The target is an Activator of Hsp90 ATPase-like protein from Chitinophaga.

Target sequence: MRNSTYSIDIKASKHIVWDVLWDEDSYPEWTTVFSQNNHIETNSWEKGSKILFVNGNNDGMVAEIVDIRKENSISFRHLGEVMNGVEDYTTDIAKKVAGSLEAYTLEEFHGITTLTVSIDFDPEYKDYFDKTWPQALQKVKEISEL

Starting minibinder sequence: MVTREEVIEAGKDFLRAVAAGMLGPFNDEELVEKAFEKFYNFLKENKEEAKEVYGSEEVDEVFDLEDPREKYYLAHKIVDKVLN

All structures and outcomes here are computed predictions about the binding interface, not measurements.

## Candidate 1

Q: Binder loop residue Pro25 rests on target Trp133, while Asp80 in helix 5 touches target Thr91 and hydrogen-bonds to Asp92's backbone. How does predicted binding after p.Pro25Asp + p.Asp80Pro compare with the start?

A: It is far worse, and no reliable pose emerges. Charge beside a tryptophan and proline within a helix are both plausible culprits.

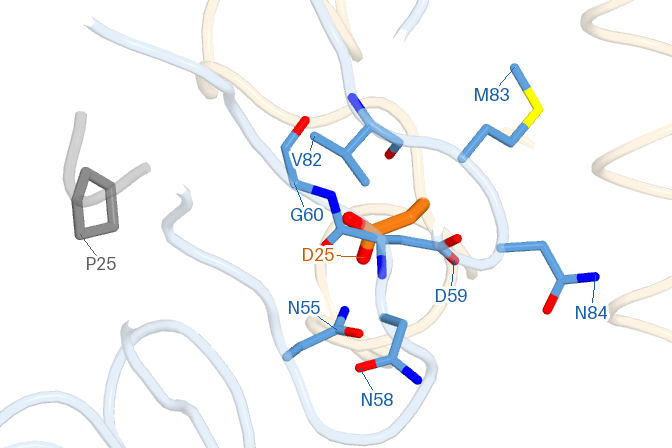
p.Pro25Asp overlaid on the starting pose, with the old side chain gray, the new orange, and target residues including Asn55, Asp59 and Met83 blue. Throughout, dashed lines are the polar contacts of just the one model drawn; the text follows the consensus of the predictions, so the two can differ.

## Candidate 2

Q: Binder Ala19 in helix 1 touches target Ile93 and Lys96, and Asp80 meets target Thr91 and Asp92. Would you keep or drop p.Ala19Phe + p.Asp80Ile?

A: Drop it; predicted binding suffers greatly. Phe19 contacts target His78, Ile93 and Val97, but binder Val18 loses Ile93. Ile80 keeps Thr91 without the hydrogen bond. Crowding or the missing bond could be responsible.

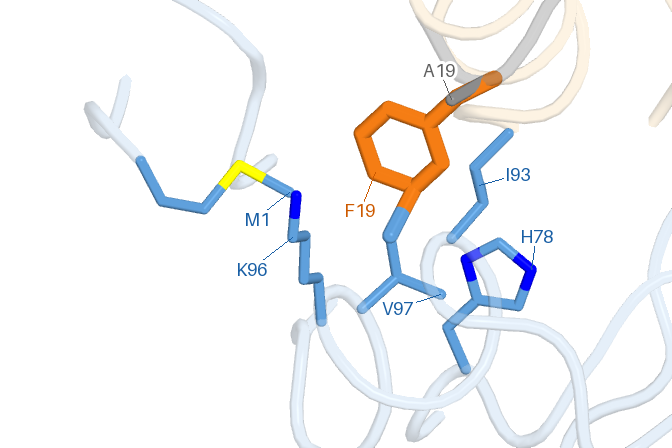
p.Ala19Phe with target His78, Ile93, Lys96 and Val97.

## Candidate 3

Q: Binder Leu23, in the loop after helix 1, nestles against target Met1, Val97 and Phe121. Does p.Leu23Pro sacrifice predicted binding strength?

A: Yes, heavily, and the binder cannot be placed with confidence. Proline probably restricts the loop and lacks the reach to fill this hydrophobic site.

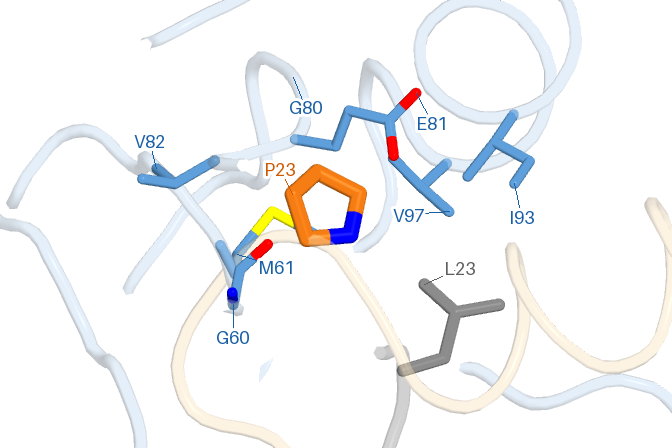
p.Leu23Pro overlaid on the starting pose, with target Met61, Ile93 and Val97.

## Candidate 4

Q: Binder Leu23 again starts against target Met1, Val97 and Phe121. Following p.Leu23Tyr, how does predicted binding compare with the best design so far?

A: It is comparable, so leucine stays. Tyr23 retains those partners and adds target Asp122 and Phe129. The site seems to accept a larger ring without rewarding it.

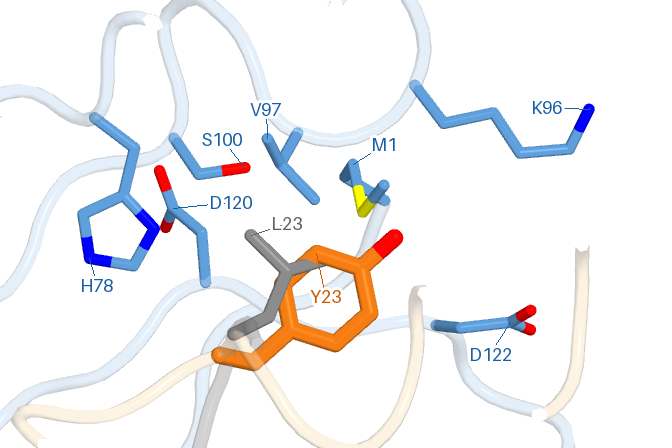
p.Leu23Tyr with target Met1, Val97 and Asp122.

## Candidate 5

Q: Binder Ala17 in helix 1 lies against target Tyr125. Would you keep or drop p.Ala17Ile?

A: Drop it; computed binding falls sharply. Ile17 still touches Tyr125, but binder Arg16 stops packing against target Glu124. The extra bulk may nudge the helix away.

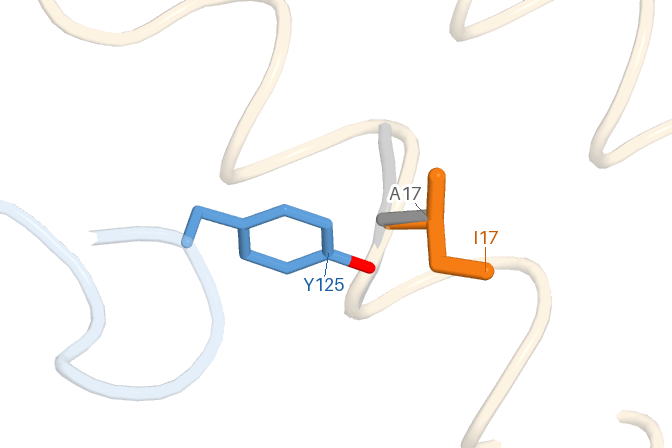
p.Ala17Ile beside target Tyr125.

## Candidate 6

Q: Does p.Ala17Gln, replacing the binder's methyl group against target Tyr125 with a polar side chain, sacrifice predicted strength?

A: Yes, a great deal, leaving no dependable pose. Glutamine is flexible and suits helices, so its failure alongside isoleucine suggests a shortage of room.

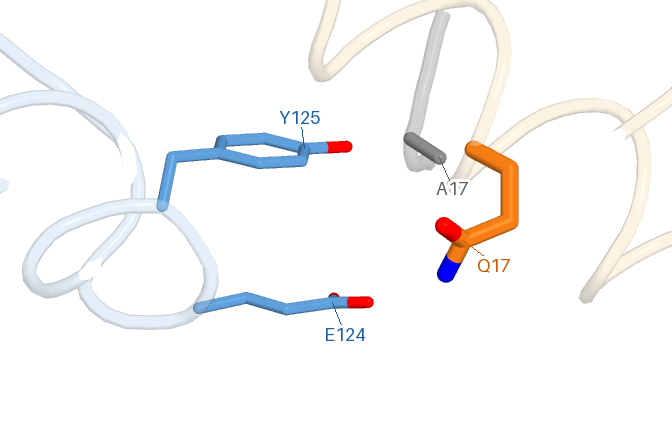
p.Ala17Gln with target Glu124 and Tyr125.

## Candidate 7

Q: Following p.Ala17Val, at the same binder position facing target Tyr125, how does modelled binding compare with the best design so far?

A: It is worse, though less severely than with isoleucine or glutamine. Val17 only grazes Tyr125, and binder Leu31 loses that ring. Even modest enlargement appears to disturb the fit.

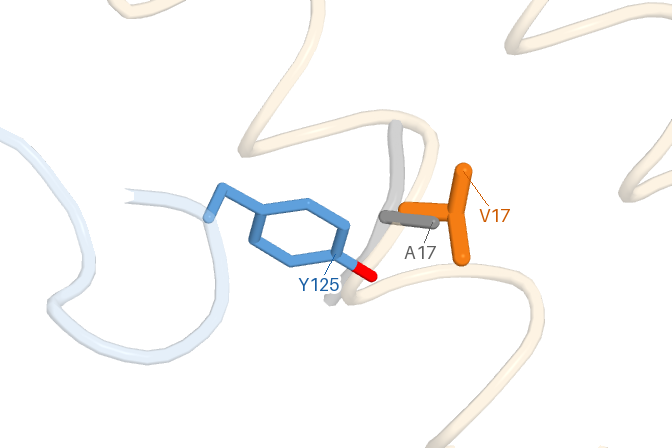
p.Ala17Val beside target Tyr125.

## Candidate 8

Q: In binder helix 5, Asp80 hydrogen-bonds to the backbone of target Asp92, and Leu83 leans on the same residue. Would you keep or drop p.Asp80Gln + p.Leu83Arg?

A: Drop it; predicted binding is much poorer, with no trustworthy pose. Arginine might seem a good partner for Asp92, but longer side chains may not fit here. Neither mutation can be blamed alone.

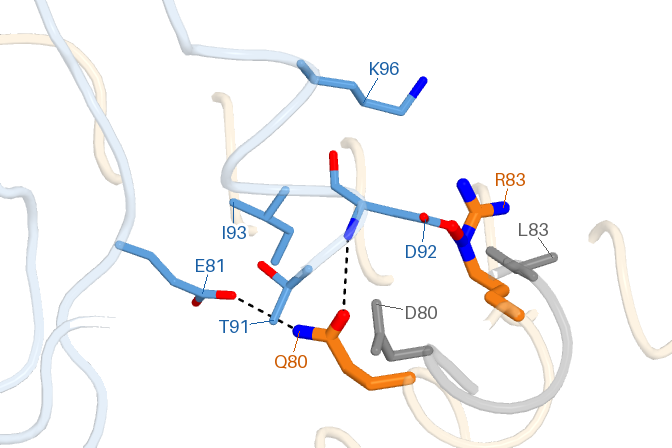
p.Asp80Gln + p.Leu83Arg with target Thr91, Asp92 and Lys96.

## Candidate 9

Q: Binder loop residue Asn27 touches target Gly60 and hydrogen-bonds to Asp59's backbone, while Asp80 meets target Thr91 and Asp92. Does p.Asn27Glu + p.Asp80Asn sacrifice predicted strength?

A: Yes, severely, and the pose becomes uncertain. Glu27 could be repelled by Asp59, while asparagine lacks the charge that may help Asp80 accept a backbone hydrogen bond.

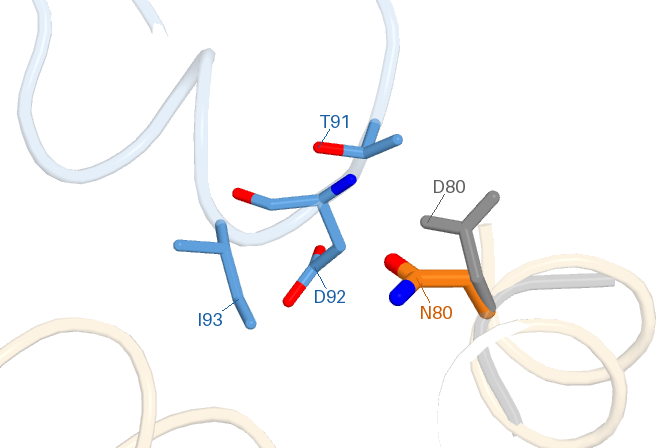
p.Asp80Asn overlaid on the starting pose, with target Thr91, Asp92 and Ile93.

## Candidate 10

Q: Binder Ala20 in helix 1 touches target Tyr125. In the loop, Leu23 meets target Met1, Val97 and Phe121, and Phe26 skims target Tyr27, Phe53 and their neighbors. How does predicted binding compare after p.Ala20Arg + p.Leu23His + p.Phe26Tyr?

A: It is far worse than the best design so far, with no convincing placement. Arginine's bulk or histidine's polarity may be unwelcome, but the mutations cannot be separated.

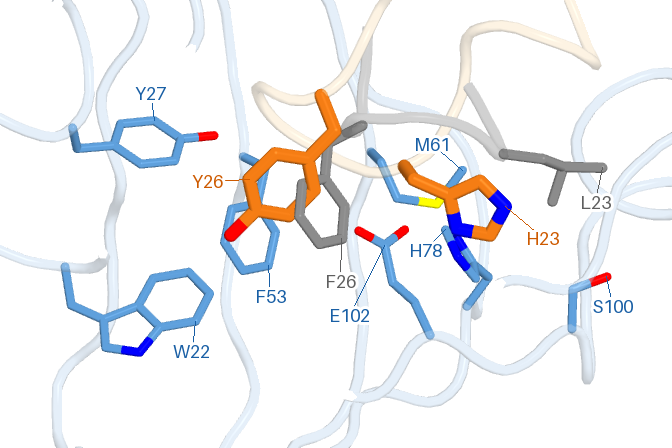
p.Phe26Tyr + p.Leu23His overlaid on the starting pose, with target Tyr27, Phe53 and His78.

## Candidate 11

Q: Binder Arg16 in helix 1 forms salt bridges with target Asp122 and Glu124 and also packs against Glu124. Would you keep or drop p.Arg16Lys?

A: Keep it; predicted binding improves, making this the best design so far. Lys16 preserves the salt bridges, binder Pro25 and Leu31 gain target Phe129, and binder Glu29 hydrogen-bonds to target Gln36's backbone. A slimmer positive side chain may let the binder settle more snugly.

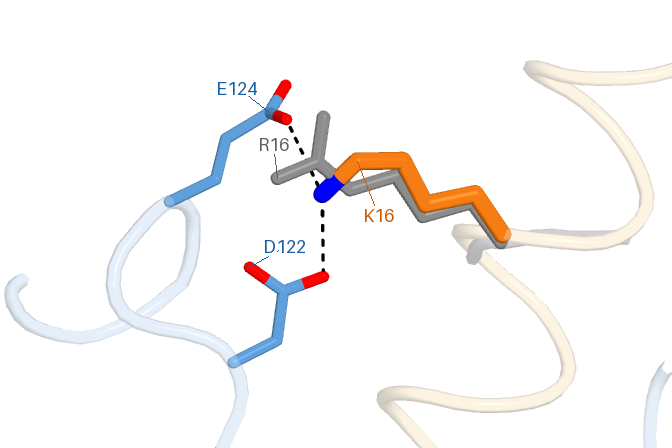
p.Arg16Lys with target Asp122 and Glu124.

## Candidate 12

Q: Binder Leu15 in helix 1 touches target Ile93, and Leu31 in helix 2 sits against target Tyr125, Tyr128 and Phe129. Does p.Leu15Ser + p.Leu31Ile sacrifice predicted strength?

A: No, it improves, and both mutations join Lys16. Ser15 trades hydrophobic contact for a hydrogen bond to target Asp92, while Ile31 keeps its aromatic partners. Binder Phe26 also gains target Thr31 and Phe34. The new bond may help, though neither mutation is tested alone.

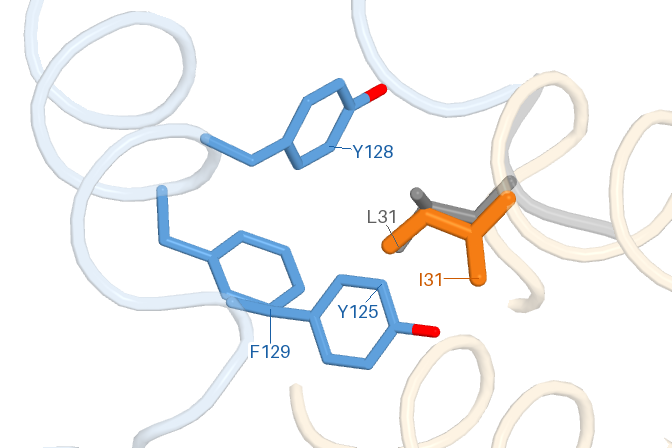
p.Leu31Ile with target Tyr125, Tyr128 and Phe129.

## Candidate 13

Q: Binder Met22 at the end of helix 1 now touches target Glu81 and Ile93. Loop residue Phe26 lies against target Tyr27, Trp30, Thr31, Phe34 and Trp133, while Asn27 makes only glancing contacts. How does predicted binding compare after p.Met22Leu + p.Phe26Val + p.Asn27Gly?

A: It is better, and all three are carried forward. Leu22 meets target Gly60, Val26 shifts to target Asn38, Val54 and Asn55, and Gly27 makes little contact. Binder Pro25 gains target Trp30 and Thr31, and Leu23 gains target His78. A smaller, more flexible loop may let proline occupy space vacated by phenylalanine.

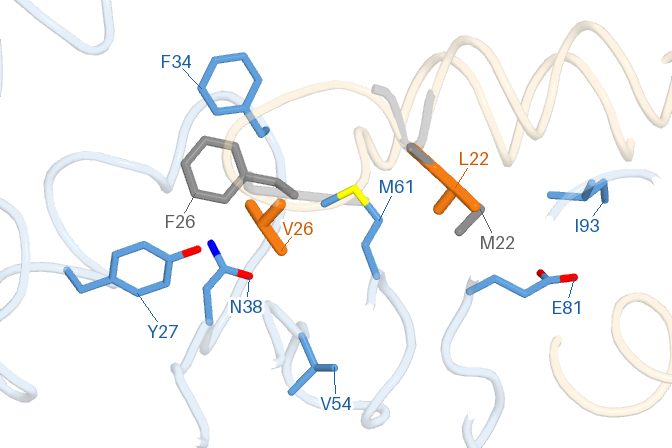
p.Phe26Val + p.Met22Leu with target Phe34, Asn38, Val54 and Glu81.

## Candidate 14

Q: Binder Ala20 touches target Asp122 and Tyr125. Glu29 in helix 2 contacts target Ser35 and shares a backbone hydrogen bond with Phe34. Would you keep or drop p.Ala20Gly + p.Glu29Asp?

A: Either way; predicted binding hardly shifts, so neither is adopted. Gly20 loses close contact, while Asp29 retains the backbone bond and adds a hydrogen bond to Ser35. The effects may be small or may cancel.

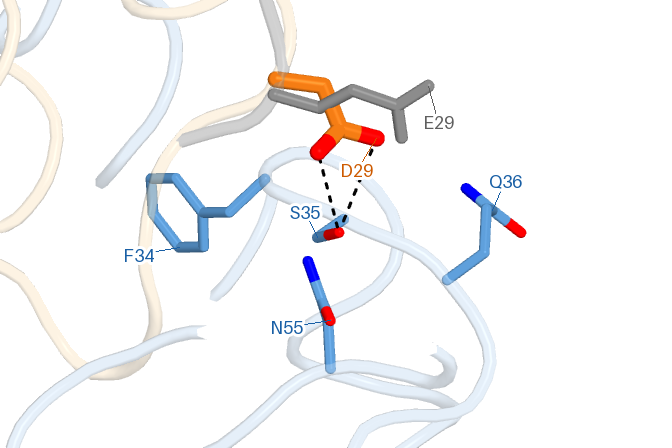
p.Glu29Asp with target Phe34, Ser35 and Gln36.

## Candidate 15

Q: Binder Val26 touches target Asn38, Val54 and Asn55. His76 in helix 5 hydrogen-bonds to target Glu81 and contacts Met83, Thr91 and Ile93. Does p.Val26Gly + p.His76Lys sacrifice predicted strength?

A: No, it is preserved, but the best design so far stands. Gly26 merely brushes the target. Lys76 forms a salt bridge with Glu81 and keeps Met83 and Ile93, so it probably fills much of histidine's role.

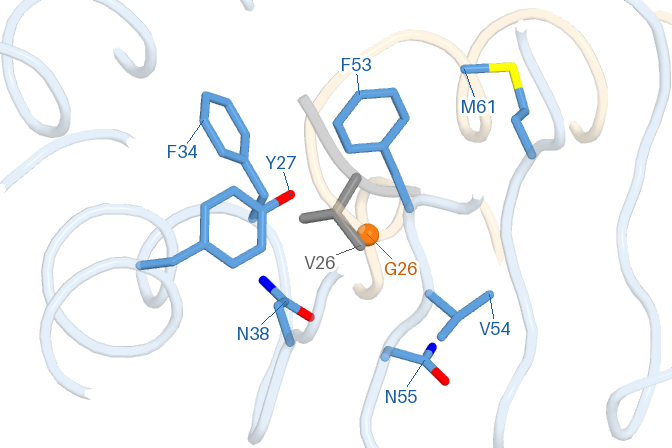
p.Val26Gly with target Asn38, Val54 and Asn55.

## Candidate 16

Q: In the binder loop, Val26 meets target Asn38, Val54 and Asn55, and Asp28 hydrogen-bonds to target Tyr128. How does computed binding compare after p.Val26Gly + p.Asp28Ala?

A: It is comparable, and neither is retained. Gly26 again makes little contact, suggesting that valine's side chain is dispensable. Ala28 rests on target Tyr128 and Phe129, perhaps offsetting the lost hydrogen bond.

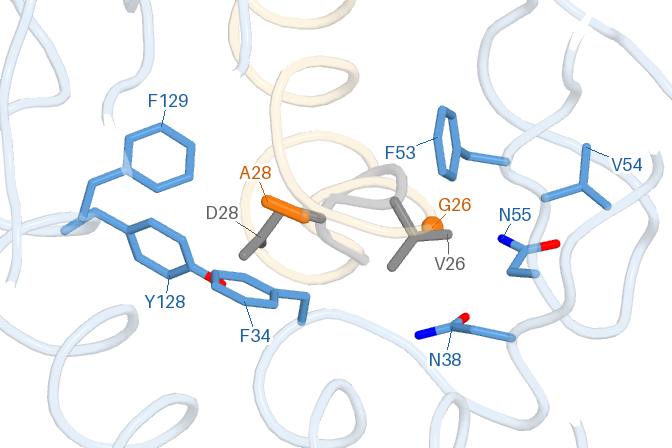
p.Val26Gly + p.Asp28Ala with target Val54, Tyr128 and Phe129.

## Candidate 17

Q: Binder Arg69 in helix 5 touches target Asn57 and hydrogen-bonds to Asn84. Would you keep or drop p.Arg69Gln?

A: Either way; predicted binding is about level, so arginine stays. Gln69 hydrogen-bonds to target Asn57 and Asp59 instead, suggesting that this polar patch does not require a positive charge.

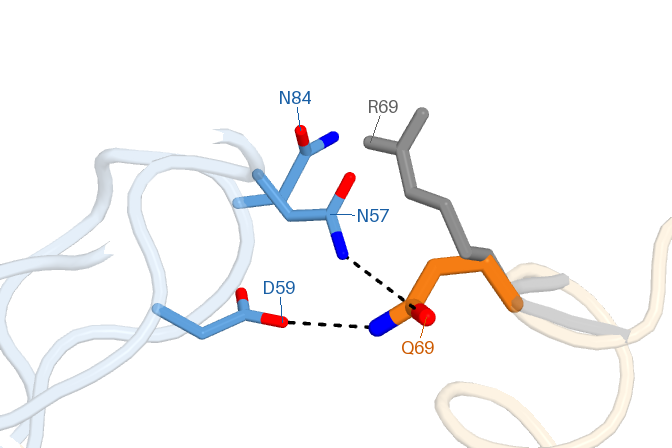
p.Arg69Gln with target Asn57, Asp59 and Asn84.

## What the predictions favor

The best design overall is candidate 13, carrying p.Leu15Ser + p.Arg16Lys + p.Met22Leu + p.Phe26Val + p.Asn27Gly + p.Leu31Ile. It has a confidently modelled interface and is predicted to bind far better than the start.

Final sequence: MVTREEVIEAGKDFSKAVAAGLLGPVGDEEIVEKAFEKFYNFLKENKEEAKEVYGSEEVDEVFDLEDPREKYYLAHKIVDKVLN

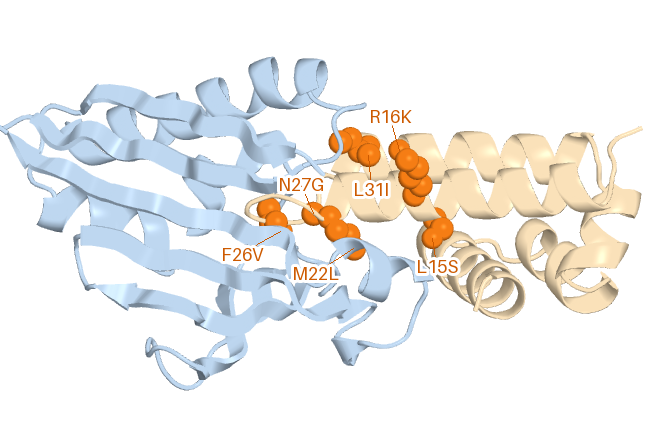
The final complex, with the target pale blue, the binder pale orange and side chains differing from the start as orange spheres.

In binder helix 1, the predictions favor lysine at 16 facing target Asp122 and Glu124, and alanine at 17, where every larger residue tried fares worse. Small residues at 19 and 20 look safest, and serine at 15 offers target Asp92 a hydrogen bond.

The binder loop appears to need a sizeable hydrophobic side chain at 23, leucine or tyrosine, against target Val97 and Phe121. Pro25 covers target Trp30, Phe34 and Trp133, and small residues suit 26 and 27. In helix 2, Glu29's backbone bonds to target Phe34, and an aliphatic residue at 31 fits target Tyr125, Tyr128 and Phe129.

In binder helix 5, the models accept arginine or glutamine at 69 and histidine or lysine at 76, facing target Glu81. Asp80 seems worth preserving: every candidate replacing it has far worse predicted binding, although each also carries another mutation. Above all, the predictions argue against bulk at 17 and proline at 23.